# Substitutions in a nanobody against HgiCI

The target was HgiCI, a type II restriction enzyme from Herpetosiphon aurantiacus.

Target sequence: MNYQRSFEDLEFNAIKWWPQELSATVAEASVLPILISSQDLFISILKLSGTHPEQIFDVINAAQISANLFLKHLVVLADYGGEMIKRLGKEFQEIFPRMDSTLEYYMNYTFKGEQYTYIFKKLPIKGLDNSKLAIDGKAIIEIKPLSDLYRDMIMILLYGSTTEQFNLAGLEKCEIGTILGKNEIIYTYITQKYLYVSRITNGANTNSLGQIAQTYVCDILSKYLPNDYSVTRNGKILLSDLNSQDSTKTSFDILVEFADKKVGIEVSFQVTTNSTIERKAGQARDRQNRMHAHYYWIAYVIDGAGNFERSGAVRAICRYSDCTVAYSESEIAVLAAFIQEKFNA

Starting nanobody (VHH) sequence: QVQLVESGGALVQPGGSLRLSCAASGFTFSSYWMRWYRQAPGKEREWVAAIGSSGNSMVYEDSVKGRFTISRDDARNTVYLQMNSLKPEDTAVYYCAAERWTFKLDSSEVTYYDHWGQGTQVTVSS

Predicted starting complex, target first:
Amino acid sequence: MNYQRSFEDLEFNAIKWWPQELSATVAEASVLPILISSQDLFISILKLSGTHPEQIFDVINAAQISANLFLKHLVVLADYGGEMIKRLGKEFQEIFPRMDSTLEYYMNYTFKGEQYTYIFKKLPIKGLDNSKLAIDGKAIIEIKPLSDLYRDMIMILLYGSTTEQFNLAGLEKCEIGTILGKNEIIYTYITQKYLYVSRITNGANTNSLGQIAQTYVCDILSKYLPNDYSVTRNGKILLSDLNSQDSTKTSFDILVEFADKKVGIEVSFQVTTNSTIERKAGQARDRQNRMHAHYYWIAYVIDGAGNFERSGAVRAICRYSDCTVAYSESEIAVLAAFIQEKFNA
Amino acid sequence: QVQLVESGGALVQPGGSLRLSCAASGFTFSSYWMRWYRQAPGKEREWVAAIGSSGNSMVYEDSVKGRFTISRDDARNTVYLQMNSLKPEDTAVYYCAAERWTFKLDSSEVTYYDHWGQGTQVTVSS
């Protein structure tokens, strides 16, 4: 049985996004599960919308996706968060010119090498923000039709980077129109942008998501392991050496015990990159050595698109791990098999 | 039966103005992009301007930008081309066209359809 996986094997078995089983629990902490569950539909809309600049509206209507959910996909991918939306609203008249004859505002944009003029129907409005667009929190599940306001916003998020004023109000981020209909590029773009834009999914909920992820792993391990094994979140082990007077215990995200045998498990699920995986990687060799000195084992559960962008850290973890698995139930069942093999030996 | 009928072509002097109309019938006008094309004697047909099905997006060929304005009136199923500051090189037969794309969500297939008018002659000469 090969429990010490390469980076490539681990990534191949990764789910990279939140498990479907957690979608309801995570919905109060992040809009990301709702975006993931609608992602395939969103990708199909982008693939079909490359024939002319407004094709996307016909496809949105045919797909029966709510306008606010579709707009949220664009906002997340463009990293065009609520502060940028407020700034767009406040600076709208300084950014976009008016038609002399009608006094309507317009945007000159480029599609497939030709410059178009789009006349705004609803913008500007006072107090433009995420609340008026129904793209935050519980409002995202409300079904909003494709109104003139949503049409105007979608045009800006698709084509804003191609305007002459692209360096104002973050419009350089509004580039999604350039990939419409480009099937090879769309998947890569979405994957890269989810890594980049996770910072707008609010860091205040990151600790809750980590606890949810640990509980998920514990629940699956308890399902596959014998009932007399102890599975403990935030477990601690005394790892002393010959010359130490230190009684400080070493913490693990999950600790599995039976009789005198122990496996310490570290868990990391990050849809975005951060320093957590690098800290775990920097400790991996020393923690493995200390566990092995006591005839214990160390394992890792590693997933999330962000973690795999830090390939050096993940390779180091795989190298200094007795068992490394991803987050799917079938993957955590492999970890359960490893624990049973070691405990029955 | 689909029909596109252009009107308004005439002889005008350089610097003059002219408004072309294209009346549409036999299809759902509001679902179509509308375009003007032109063909001068001995030359290939070239596009001139287009307006989106919503009426909110417009595009112009470089030589007519700032001089020509495309518009649509969905209540009358009519597209217009306002032509100002006319030059002898604008002399051509002007054609109206309607364009539509259909698609299938499951297969990512897109199919293109067009309809064409018979044309109207514009002559710019002293």

The site on the target combined a largely helical stretch, from Leu48 to Ala63, with a strand running from Glu114 to Ile119. The nanobody's CDR3 lay against the first, its CDR2 paired with the second, and its CDR1 residue Trp33 touched both. Numbering is sequential along each chain and follows no antibody scheme.

Every structure and effect here was computed, and none was confirmed by experiment. Each trial was made from, and compared with, the best design so far, called the parent.

## Trial 1: N56I

N56I, in CDR2, was predicted to weaken binding greatly. Asn56 had rested against target Tyr118 and Lys121 and hydrogen-bonded to the Ile119 backbone through both its backbone and its side chain. Isoleucine cannot make the side-chain bond and may suit this polar spot poorly, but the variant had no reliable placement in which to check this. The starting design remained the parent.

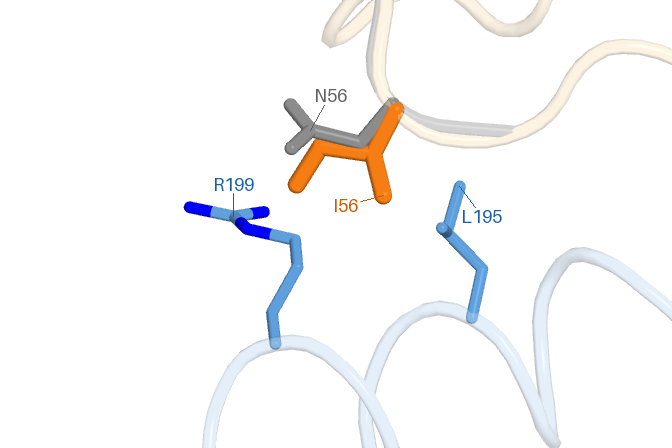
N56I with the parent laid onto the variant's pose, showing the old side chain in gray, the new one in orange, and target Leu195 and Arg199 in blue. Only one of the repeated predictions is pictured each time, with dashes for its possible hydrogen bonds; the text goes by what most predictions agree on, which may be fewer bonds.

## Trial 2: G52A/V59T

The CDR2 pair G52A/V59T was favored by the calculation and became the parent. Thr59 kept valine's packing on target Tyr116 and added a hydrogen bond to the Gln115 backbone. Ala52 grazed target Glu54, whereas glycine had made no steady contact, and binder Asn56 lost its side-chain bond to target Ile119. Threonine's hydroxyl on a valine-sized frame is a plausible source of the gain, although neither substitution was tested alone.

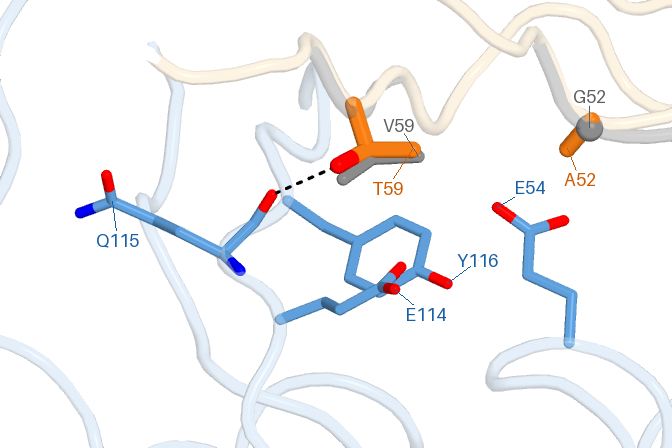
G52A/V59T with target Glu54, Glu114, Gln115 and Tyr116.

## Trial 3: T59V/L105I

T59V/L105I gave a far poorer predicted binder and was dropped. Valine removed the hydroxyl that bonded to target Gln115, while isoleucine reshaped a CDR3 side chain that had fitted against target Ala62 and Ala63. The variant's position on the target was uncertain, and the two effects could not be separated.

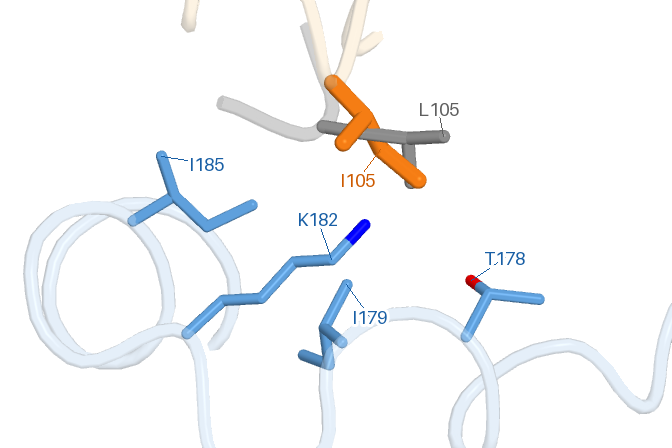
L105I with the parent laid onto the variant's pose, beside target Thr178, Ile179, Lys182 and Ile185.

## Trial 4: W33M/T59V

The calculation strongly disfavored W33M/T59V, so the parent stood. Trp33 had hydrogen-bonded to target His52 and packed against His52, Pro53 and Tyr116. Methionine lacks both the broad ring and its NH donor, and Val59 again gave up the hydroxyl. Either loss could explain why no dependable complex emerged.

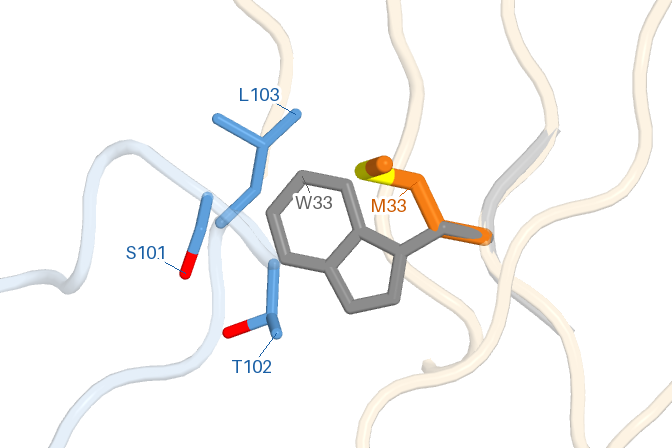
W33M with the parent superposed on the variant's pose, beside target Ser101, Thr102 and Leu103.

## Trial 5: S54Y/T59Q

S54Y/T59Q, both in CDR2, was predicted to diminish binding and was not kept. Tyr54 traded serine's hydrogen bond to target Glu54 for one to Asp58, and packed against Phe57, Asp58 and Arg151. Gln59 stayed on target Tyr116 but bonded to Glu114 and Tyr116 instead of the Gln115 backbone. Binder Ala52, Asn56 and Ser57 also gained contacts. The original bonds from short side chains may have been worth more than all these additions.

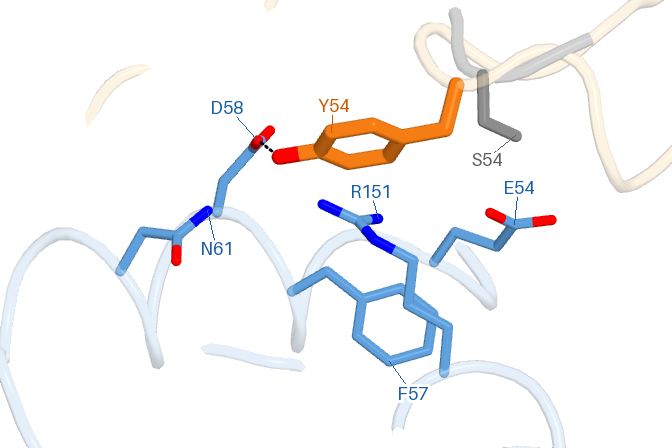
S54Y with target Glu54, Phe57, Asp58, Asn61 and Arg151.

## Trial 6: A52T/T59V

With A52T/T59V, predicted binding weakened sharply, and the parent was retained. A branched threonine might crowd the place where Ala52 just reached target Glu54, and valine could not keep the bond to target Gln115. Both explanations are tentative, since the variant could not be placed with confidence.

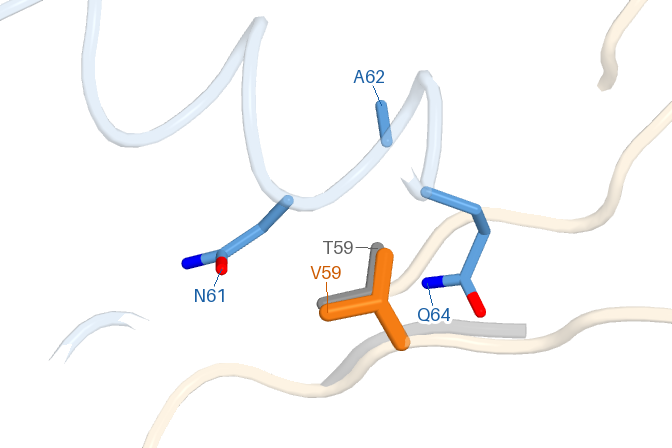
T59V with the parent laid onto the variant's pose, beside target Asn61, Ala62 and Gln64.

## Trial 7: N56D/S108N

N56D/S108N was heavily disfavored by the calculation and set aside. Asp56 put a negative charge into a loop that bonded to target Glu54, so repulsion is a reasonable suspicion. In CDR3, Ser108 had only brushed target Leu48. Without a trustworthy model of the complex, however, neither substitution could be cleared.

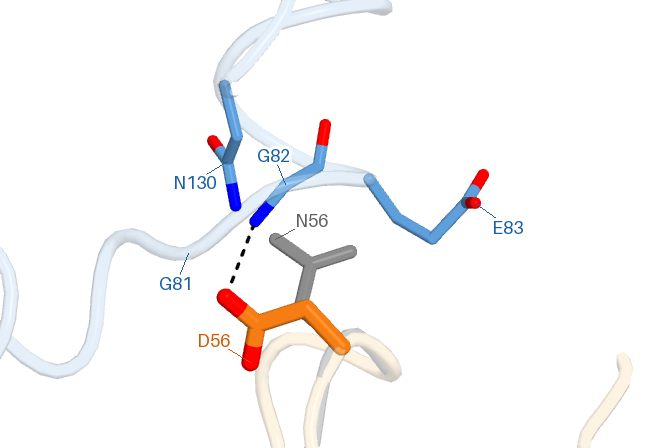
N56D with the parent superposed on the variant's pose, beside target Gly81, Gly82, Glu83 and Asn130.

## Trial 8: M58W/S108G

M58W/S108G was predicted to boost binding slightly, and both substitutions were carried forward. Trp58 preserved methionine's backbone pairing with target Thr117 and its packing on Ile119, and now packed on Thr117 too. Gly108, like serine, hardly touched target Leu48. The flat indole may cover the strand better, though a contribution from glycine cannot be excluded.

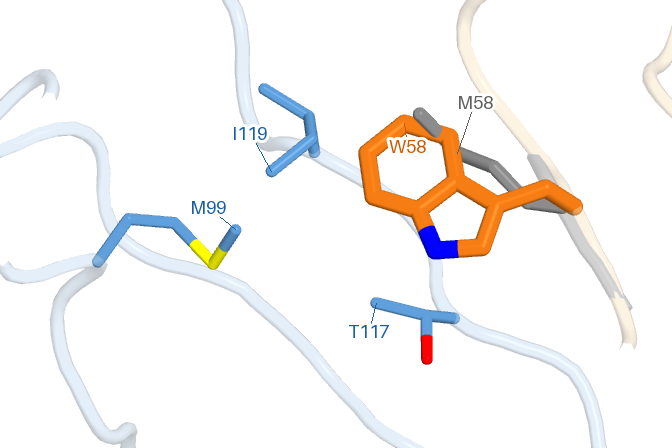
M58W with target Met99, Thr117 and Ile119.

## Trial 9: T59H

T59H made a poorer predicted binder, leaving the parent unchanged. Histidine still packed against target Tyr116, but hydrogen-bonded to that residue in place of the Gln115 backbone. Together with the earlier glutamine variant, this single substitution suggested that the partner of the bond mattered, and that threonine had the reach to suit it.

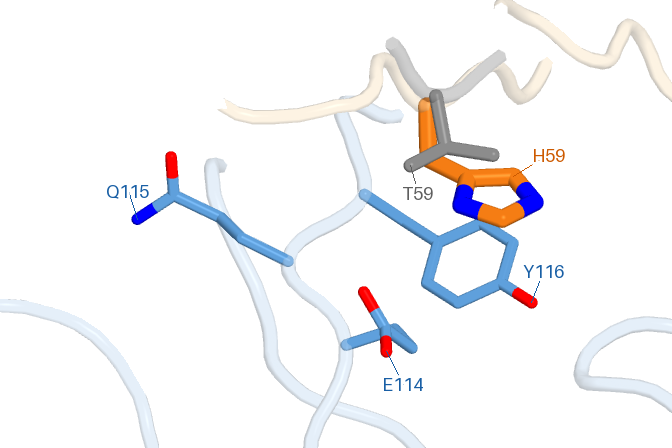
T59H with target Glu114, Gln115 and Tyr116.

## Trial 10: V110M

The CDR3 substitution V110M was disfavored by the calculation and discarded. Valine had lightly touched target Leu48 and Thr51, whereas methionine packed on Leu48 alone. Contacts with target His52 also shifted: binder Trp33 lost its hydrogen bond and Trp101 its packing, while binder Glu99 gained both. Binder Ser57 added packing on target Tyr109. The longer side chain may have cost more around His52 than it gained elsewhere.

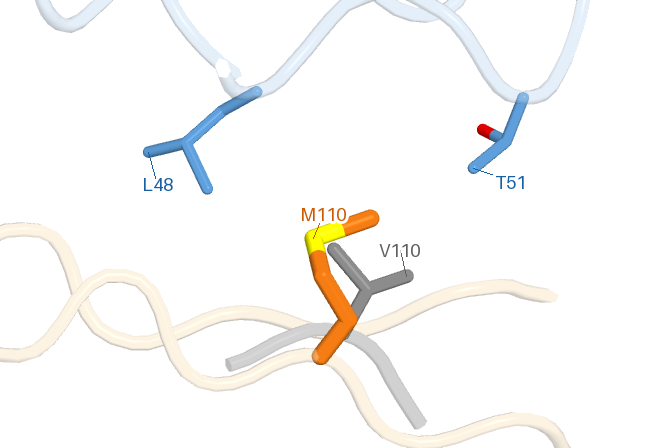
V110M with target Leu48 and Thr51.

## Trial 11: N56T/V110I

N56T/V110I was predicted to strengthen binding a little and became the parent. Thr56 kept the backbone pairing with target Ile119 and the packing on Tyr118 and Lys121, adding packing on Ile119 and a hydrogen bond to Glu54. Ile110, one carbon larger than valine, settled against both target Leu48 and Thr51. Either could account for the gain. Because threonine is also β-branched, branching alone was unlikely to explain the result of N56I.

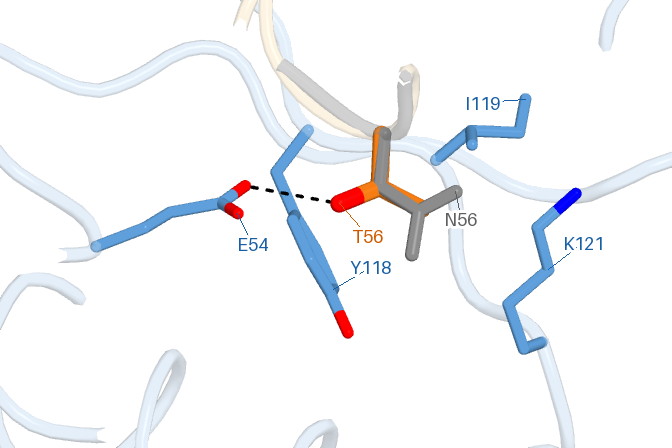
N56T with target Glu54, Tyr118, Ile119 and Lys121.

## Trial 12: T56I/I110H

T56I/I110H was a much poorer predicted binder and went no further. Ile56 removed the hydroxyl available to target Glu54, and His110 put a polar ring where an aliphatic chain had met target Leu48 and Thr51. No convincing placement was found. The result echoed N56I, although histidine may have shared the responsibility.

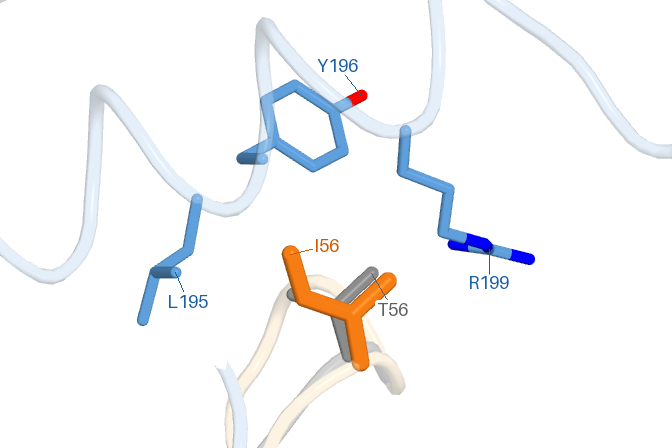
T56I with the parent laid onto the variant's pose, beside target Leu195, Tyr196 and Arg199.

## Trial 13: S54N/W101T

Predicted binding diminished with S54N/W101T, and the parent was kept. Asn54 lost serine's hydrogen bond to target Glu54 and only skimmed Glu54 and Arg151. In CDR3, Thr101 touched target Gln55 instead of covering Thr51 and His52 as tryptophan had. Binder Leu105 also lost target Ala62. New packing by binder Trp33 on target Glu54, and by framework Trp47 on target Glu114, apparently did not compensate.

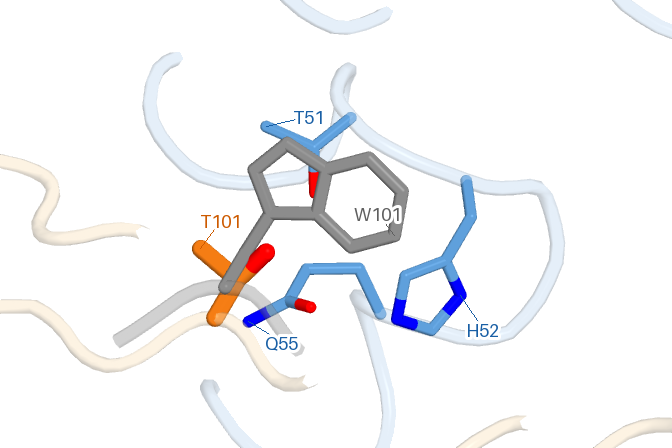
W101T with target Thr51, His52 and Gln55.

## Trial 14: W33M

W33M alone was predicted to weaken binding severely and was rejected. Even with Thr59 present, the nanobody no longer had a well-defined position on the target. This isolated the importance of Trp33, probably because its rigid ring bridged target His52, Pro53 and Tyr116 while donating a hydrogen bond that methionine cannot supply.

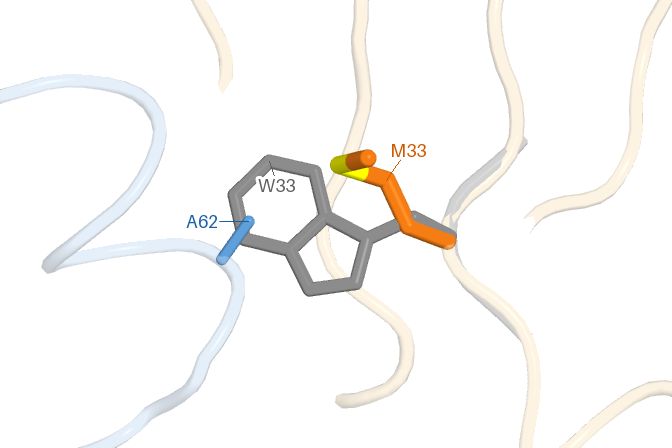
W33M with the parent superposed on the variant's pose, beside target Ala62.

## The resulting design and what the predictions favor

The best design came from trial 11. It carried G52A/N56T/M58W/V59T/S108G/V110I and was a far better predicted binder than the start, with a confidently modelled interface.

Final sequence: QVQLVESGGALVQPGGSLRLSCAASGFTFSSYWMRWYRQAPGKEREWVAAIASSGTSWTYEDSVKGRFTISRDDARNTVYLQMNSLKPEDTAVYYCAAERWTFKLDSGEITYYDHWGQGTQVTVSS

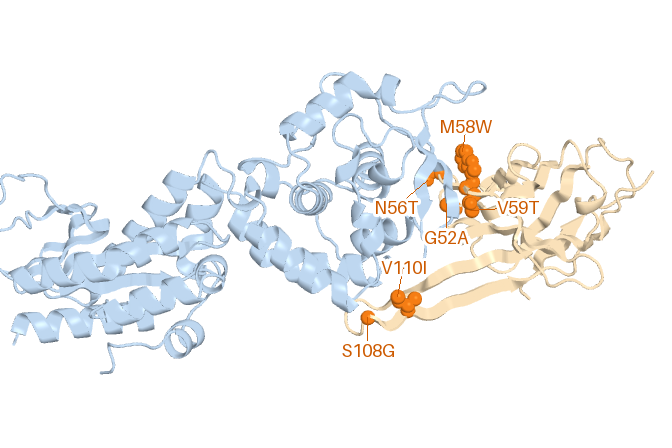
The whole final complex, with the target in pale blue, the binder in pale orange and the side chains that differ from the start as orange spheres.

Along the target strand, the predictions favor backbone pairing from binder positions 56 and 58, supported by short, uncharged hydroxyl side chains. Binder Ser54, Thr56 and Ser57 all bonded to target Glu54, and Thr59 reached the target's Gln115 backbone. Position 58 accommodated a broad aromatic ring and position 52 a small alanine, though each arrived with another substitution.

Across the helical stretch, they favor aromatic and aliphatic cover: binder Trp33 and Trp101 around target His52, Phe103 against target Leu48, Asp58, Val59 and Ala62, Leu105 on target Ala62 and Ala63, and Ile110 on target Leu48 and Thr51. The case for binder Ser57 and Phe103 rests on modelled contacts alone, as neither was varied.

The clearest changes to avoid are methionine at binder position 33 or 110, isoleucine at 56 and histidine at 59, each disfavored by itself. Paired substitutions also cast doubt on threonine at 52 or 101, larger residues at 54, aspartate at 56, valine or glutamine at 59, isoleucine at 105, asparagine at 108 and histidine at 110. Overall, the predictions favor extending existing contacts over exchanging them for new ones.